Interviewer: The target is an AsnC family transcriptional regulator, with this sequence: MVETVDHLHLVDVAILNALQEDGRMVYADLARHAGMSDSACLRRVKQLEAKGIIERYGAFVDQKAVGLPLNVFLTVTLTSQAEHALREFEADIASVAEVMECFLMTGTADYLIRLVARDVDDLESLHARKLTRLKHVARVTSSIAMRQVVKRSRLPLRP

The starting design is a 65-residue minibinder: GREALFELYMELIAQYGGLFDDDDKDEFVDLFMDYAENGADNDDPELEAEFMEALAAILERAEAR

Predicted starting complex, target first:
């Protein structure tokens, strides 16, 4: 469970900004950037990890470079708003590896989904093999993204 | 506010951080964290004056070495 805090400490903002830019930064460099001793910085990073404020470390991978350039956005409306219908749909969608994000929405659609594919033929195959199996679906509308105008992974932290 | 205080913190680390020993760093961090929690959003002239005085002392000491 992630602990909720009213405000991040100033040094936490410095640490998180640096790590969001370079998660492989060695502690000596991170400490220097944050204005801390090595021991204080290491201790604070471990606290941020233990609290779940640092969720995980990973690499960002260029979709085009690895052959998955297509971003497709689905809006999904379910046949039912019952809790079990939501839960069953969400379990089904969680099993689809091509789904990068899925949000329960306010408004007219129930879910907004971003998925990745190699091309339009791959998308058609994905639809036929996996998306048709999603329980409780009344309607799916798909839109292929023409251009990714902004892609940002760093959260804009407020001190 | 807290945002302005953070900007000052990072600016001073960039300018003076190379002069700080570990005790200076600890004192500097503690001063800023304390003021961020207790003074920065309250517009309290007395707390601000105490903060500025303590800050000046840290910087003067680091420069004197």
């Amino acid at each position: 469970m992630v602990e909720t805090v009213d405000h991040l400490h100033l040094v936490d903002v410095a640490i998180l900004n640096a790590l969001q830019e370079d998660g492989r930064m060695v502690y000596a460099d991170l400490a220097r950037h944050a204005g801390m001793s090595d021991s204080a910085c290491l201790r604070r990073v471990k606290q941020l990890e233990a609290k779940g404020i640092i969720e995980r470390y990973g690499a960002f991978v260029d979709q085009k470079a690895v052959g998955l350039p297509l971003n497709v956005f689905l809006t999904v409306t379910l046949t039912s708003q019952a809790e079990h219908a939501l839960r069953e749909f969400e379990a089904d969608i969680a099993s689809v590896a091509e789904v990068m994000e899925c949000f329960l929405m306010t408004g007219t659609a129930d879910y907004l989904i971003r998925l990745v594919a190699r091309d339009v033929d791959d998308l058609e195959s994905l639809h036929a093999r996996k998306l048709t199996r999603l329980k409780h679906v009344a309607r799916v509308t798909s839109s292929i993204a023409m251009r990714q105008v902004v892609k940002r992974s760093r959260l804009p932290l407020r001190p | 506010g807290r945002e302005a205080l953070f900007e000052l913190y990072m600016e001073l680390i960039a300018q003076y951080g190379g002069l700080f020993d570990d005790d200076d760093k600890d004192e500097f961090v503690d001063l800023f964290m304390d003021y961020a929690e207790n003074g920065a959003d309250n517009d309290d002239p007395e707390l601000e004056a105490e903060f500025m005085e303590a800050l000046a002392a840290i910087l003067e000491r680091a420069e004197a070495r």

Where do they meet?

Designer: Two binder helices cover a largely nonpolar helical patch formed by target L10, V11, V13 and A14. Around it lie the target's H7 to H9 loop, its H33 to S37 stretch and P159. Every structure and outcome here is computed rather than measured, with effects judged by comparing predicted interfaces.

Interviewer: Binder R2 touches target H7 and P159 and hydrogen-bonds to the backbone of L8 and P159. Binder F32 touches target L10. Do R to F at position 2 and F to Y at position 32 together gain affinity?

Designer: No, predicted affinity falls. Y32 bonds to the backbone of target L10, but F2 finds no steady contact and the binder shifts. Losing arginine's bonds may contribute, though the two effects cannot be separated.

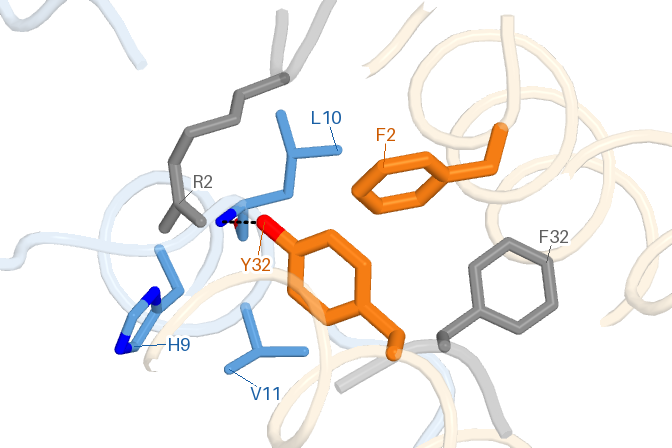
R to F at position 2 and F to Y at position 32 (old side chains gray, new orange) near target H9, L10 and V11 (blue), with the old binder laid onto the new pose. The close-ups each come from a single predicted structure, whose polar contacts are dashed; some don't hold up in repeat predictions, and the text doesn't count them.

Interviewer: Binder L5 rests on target L10, while binder Y9 touches target V11 and bonds to the backbone of A34. Would L to M at position 5 with Y to T at position 9 loosen the hold?

Designer: Yes, the predicted hold loosens greatly, and no reliable pose emerges. Threonine probably cannot match tyrosine's reach, but either substitution could be responsible.

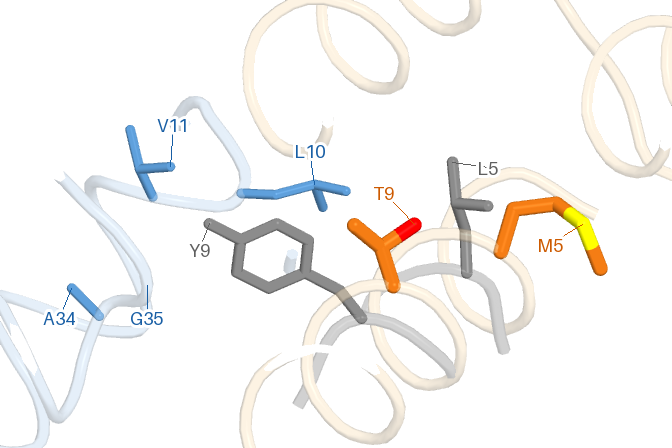
L to M at position 5 and Y to T at position 9, overlaid on the earlier pose near target L10, V11, A34 and G35.

Interviewer: Binder F6 sits against target L10, V13, A14 and P159. Does F to Y at position 6 lose or gain affinity?

Designer: Neither, in the prediction. The ring keeps those contacts and adds a hydrogen bond to target N17, which may only repay the cost of taking the hydroxyl out of water. The starting design stays.

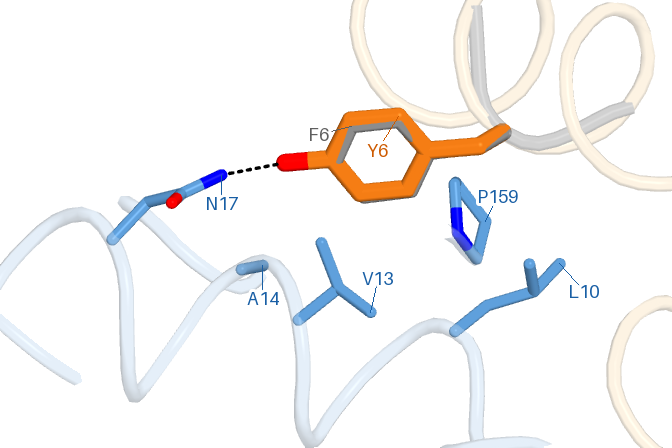
F to Y at position 6 beside target L10, V13, A14, N17 and P159.

Interviewer: On the binder's second helix, K25 touches target M36 and M33 touches target H9. How do K to F at position 25 and M to E at position 33 together change affinity?

Designer: They are predicted to lower it. F25 touches target G35 and M36, and E33 bonds to target H9 and the backbone of L10 and V11. These added contacts do not explain the loss.

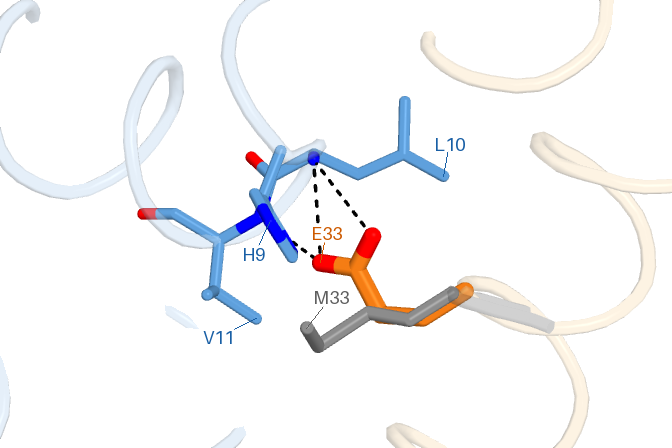
M to E at position 33 beside target H9, L10 and V11.

Interviewer: Binder M10 lies against target A14 and H33. Relative to the best design so far, would M to Q at position 10 raise or lower binding?

Designer: Lower it, by the prediction, with the pose left uncertain. Glutamine is similar in length, so its polar amide probably suits this spot less well.

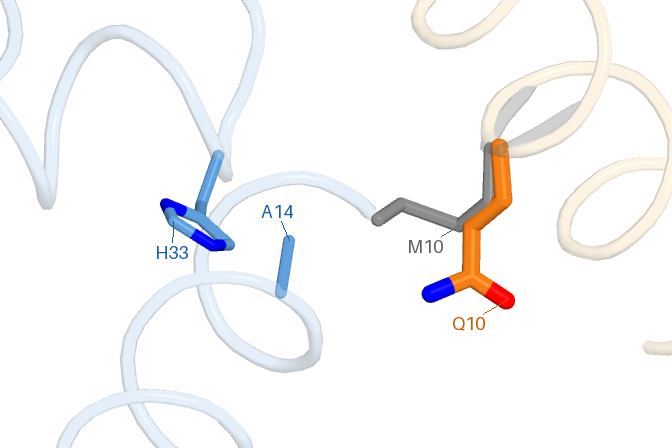
M to Q at position 10 beside target A14 and H33.

Interviewer: With binder L5 on target L10 and binder M10 on target A14 and H33, does L to Y at position 5 plus M to Y at position 10 improve affinity?

Designer: No, predicted affinity drops sharply, and the binder has no dependable placement. Two bulky rings may crowd the first helix's binding face.

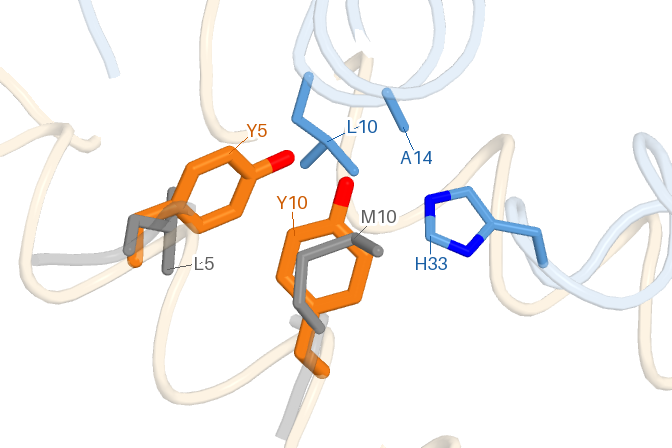
L to Y at position 5 and M to Y at position 10 near target L10, A14 and H33.

Interviewer: Would R to H at position 2, replacing the arginine that reaches target H7, L8 and P159, loosen the hold?

Designer: No, the modelled hold is about the same, and R2 stays. Histidine only touches target P159, and binder A36 loses target L10. The contacts do not explain this tolerance, but arginine's backbone bonds appear dispensable here.

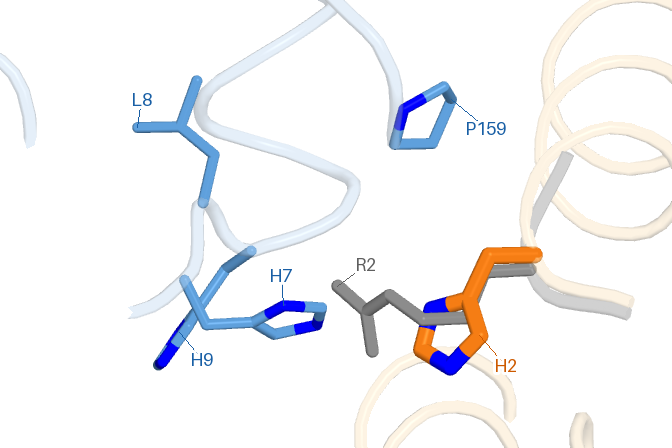
R to H at position 2 beside target H7, L8, H9 and P159.

Interviewer: Binder Y9 spans target V11 and the backbone of A34. Does Y to W at position 9 lose or gain affinity?

Designer: It loses predicted affinity, without a trustworthy pose. Tryptophan is bulkier and lacks the hydroxyl, so it may fit poorly and miss the backbone bond.

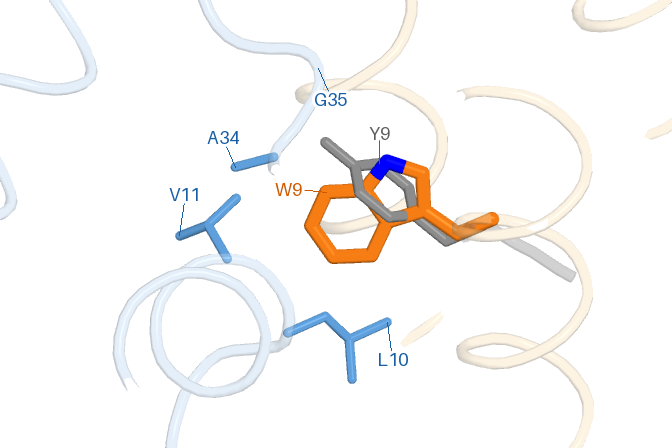
Y to W at position 9 beside target L10, V11, A34 and G35.

Interviewer: How does F to L at position 6, removing the ring against target L10, V13, A14 and P159, change affinity?

Designer: It probably lowers it, according to the prediction. Leucine keeps the other contacts but misses target A14, suggesting that an aromatic ring fills this space better.

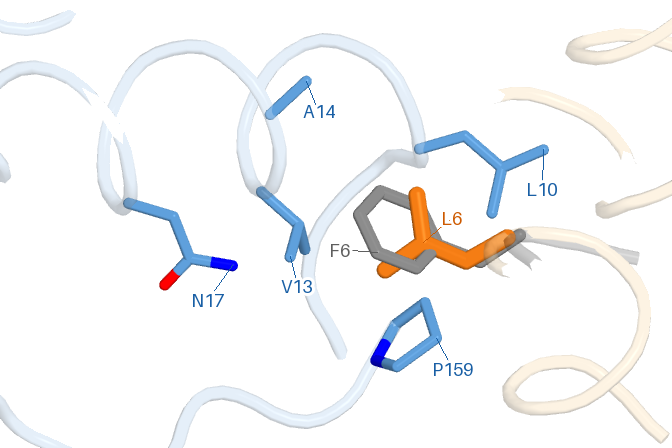
F to L at position 6 beside target L10, V13, A14, N17 and P159.

Interviewer: Binder K25 lies along target M36. Would K to Y at position 25 raise or lower binding?

Designer: It is expected to lower it greatly, and no clear pose remains. A flexible, charged side chain may suit the edge of this target loop better than a rigid ring.

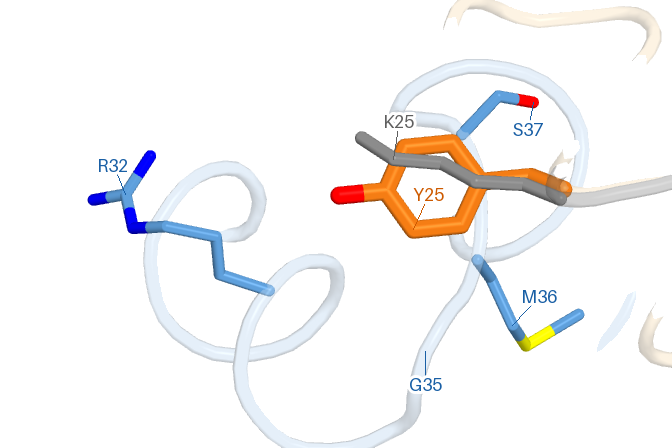
K to Y at position 25 beside target R32, G35, M36 and S37.

Interviewer: Binder R2 bonds to the target backbone at L8 and P159. Is R to E at position 2 a gain-of-affinity substitution?

Designer: No, it reduces predicted affinity. Glutamate touches only target P159. So does the tolerated histidine, which suggests that the trouble is negative charge near backbone carbonyls.

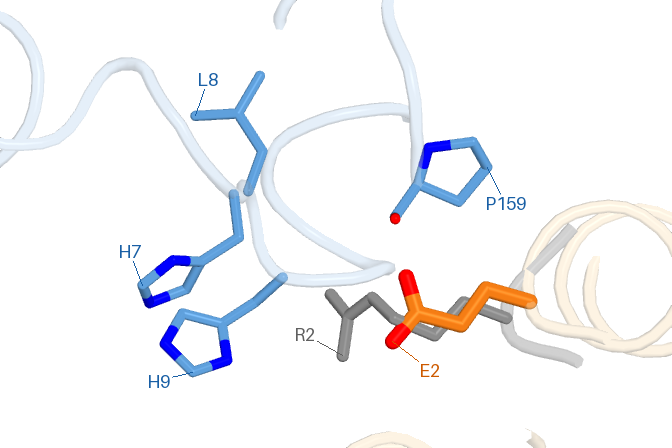
R to E at position 2 beside target H7, L8, H9 and P159.

Interviewer: Binder E3 grazes target P159, and binder A36 touches target L10. Would E to R at position 3 with A to P at position 36 loosen the hold?

Designer: Yes, the predicted hold is far looser and the placement unreliable. Proline may disrupt the second helix, though the charge reversal could also matter.

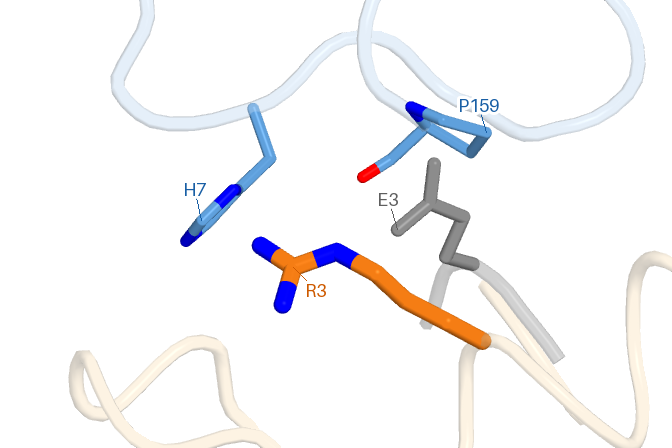
E to R at position 3, overlaid on the earlier pose near target H7 and P159.

Interviewer: Binder F6 meets target L10, V13, A14 and P159, and binder I13 meets target G35. Does a candidate with F to Y at position 6 and I to V at position 13 lose or gain affinity?

Designer: It gains predicted affinity and becomes the best design so far, carrying both forward. Y6 bonds to target N17, and binder V13 still touches target G35. Since Y6 alone is neutral, valine or the pairing seems responsible. A shorter side chain may sit more comfortably against the loop.

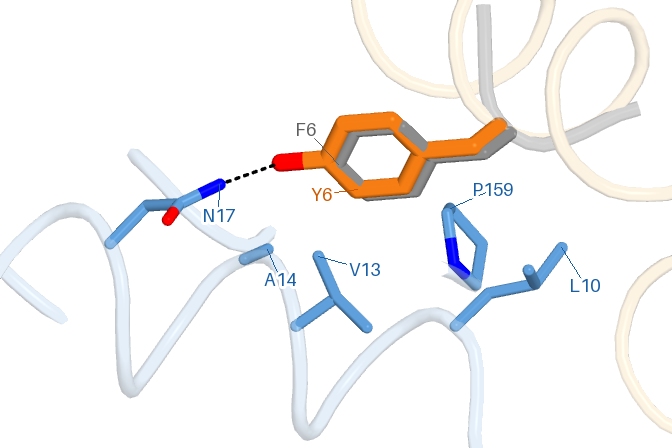
F to Y at position 6 among target L10, V13, A14, N17 and P159.

Interviewer: Binder A36 touches target L10. How does A to T at position 36 change affinity?

Designer: Predicted affinity is about unchanged, so alanine stays. Threonine keeps the contact, and binder E37 gains a bond to target H9 while binder L5 loses target L10. Those changes may cancel.

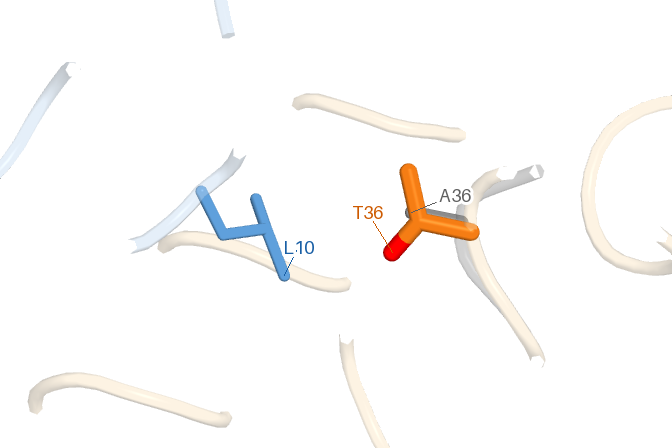
A to T at position 36 beside target L10.

Interviewer: Binder F32 also rests on target L10. Would F to M at position 32 raise or lower binding?

Designer: Raise it, the prediction says, so M32 joins the best design so far. Methionine only brushes target L10, but binder Y9 now packs against target L10, A14 and A34. Removing the ring may let the first helix settle closer.

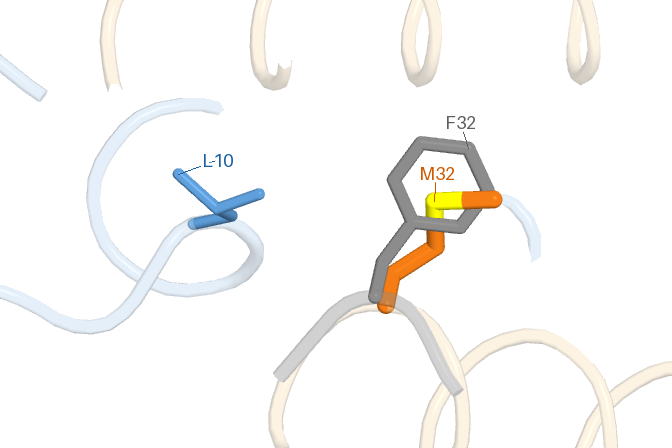
F to M at position 32 beside target L10.

Interviewer: Binder R2 now bonds to target H7 as well as the backbone of L8 and P159. Does R to I at position 2 improve affinity?

Designer: No, computed affinity falls steeply, with no credible pose. A branched, nonpolar side chain probably suits this polar edge poorly.

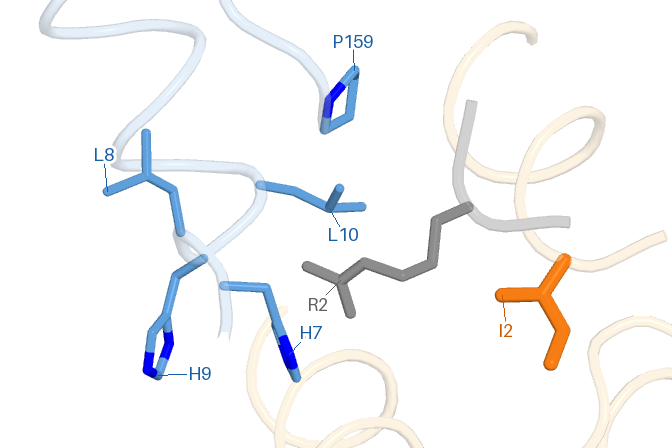
R to I at position 2, overlaid on the earlier pose near target H7 to L10 and P159.

Interviewer: Binder R2 has those same bonds, and binder M32 grazes target L10. Would R to V at position 2 with M to Y at position 32 loosen the hold?

Designer: Yes, the modelled hold weakens greatly and the pose is unresolved. Valine resembles the unfavorable isoleucine, and tyrosine restores a ring at 32, so both may contribute.

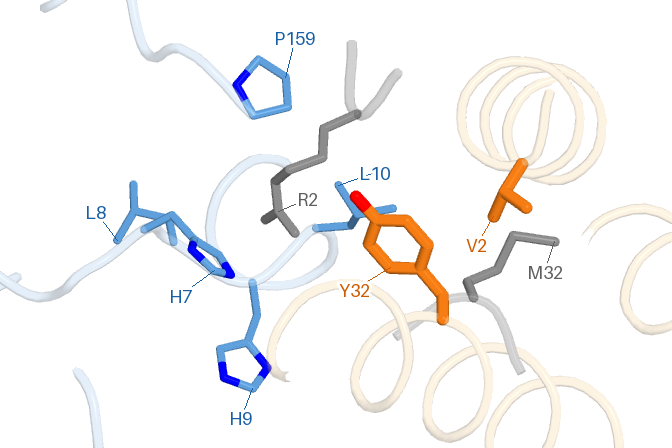
R to V at position 2 and M to Y at position 32, overlaid on the earlier pose near target H7 to L10 and P159.

Interviewer: Binder M33 now touches target H9, L10 and V11. Does M to E at position 33 lose or gain affinity?

Designer: It gains predicted affinity and is carried forward. Glutamate touches target H9 and L10 and bonds to the backbone of L10 and V11. These begin a helix, where free amide groups welcome a carboxylate, so it probably acts as a cap. The earlier loss alongside F25 may reflect that partner or the different surrounding residues.

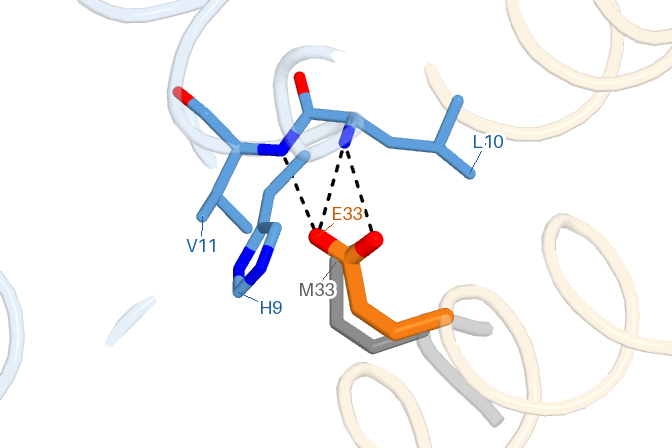
M to E at position 33 near target H9, L10 and V11.

Interviewer: Binder Y6 touches target L10, V13, A14 and P159 and bonds to N17. Would Y to F at position 6 raise or lower binding?

Designer: Neither; predicted binding is about the same, and Y6 stays. Phenylalanine keeps the packing without the bond, which again points to binder V13 as the source of their joint gain.

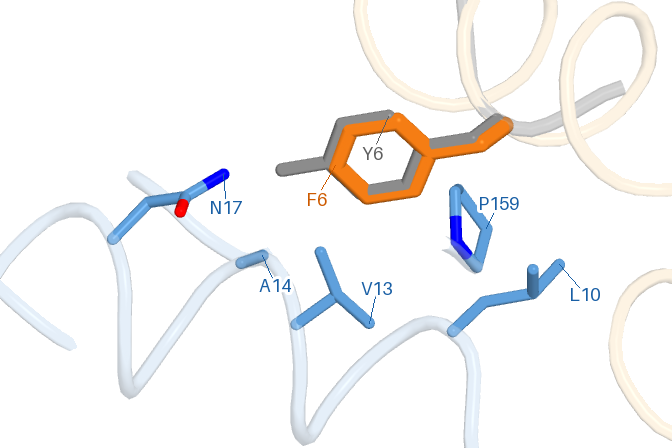
Y to F at position 6 beside target L10, V13, A14, N17 and P159.

Interviewer: Which candidate is best overall?

Designer: The one with F to Y at position 6, I to V at position 13, F to M at position 32 and M to E at position 33. It is predicted to bind far better than the start, with a confidently modelled interface: GREALYELYMELVAQYGGLFDDDDKDEFVDLMEDYAENGADNDDPELEAEFMEALAAILERAEAR

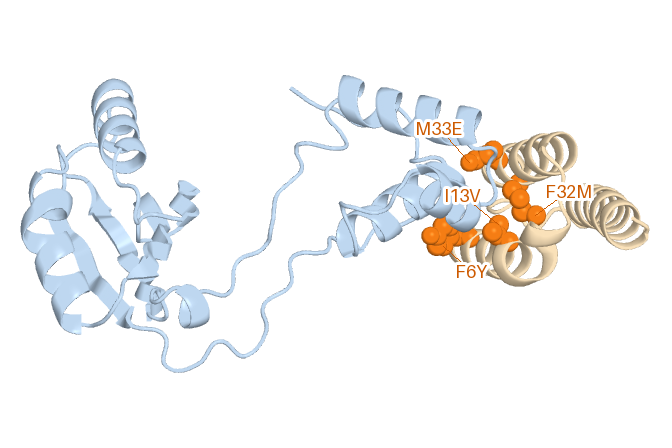
The final complex, with the target pale blue, the binder pale orange and the substituted side chains as orange spheres.

Interviewer: What does this target want from a binder?

Designer: The predictions favor nonpolar packing around target L10, V11 and A14, bordered by hydrogen bonds to the target backbone. On the binder's first helix, that means phenylalanine or tyrosine at 6, tyrosine at 9, methionine at 10 and probably valine at 13. Position 2 favors arginine, with histidine tolerated in the starting design. On the second helix, they favor lysine at 25, flexible methionine at 32 and, in that setting, glutamate at 33 facing the start of the target helix.

They disfavor glutamate or isoleucine at binder position 2, leucine at 6, tryptophan at 9, glutamine at 10 and tyrosine at 25. Replacing binder L5 or putting proline at 36 also looks risky, though that evidence comes only from paired substitutions.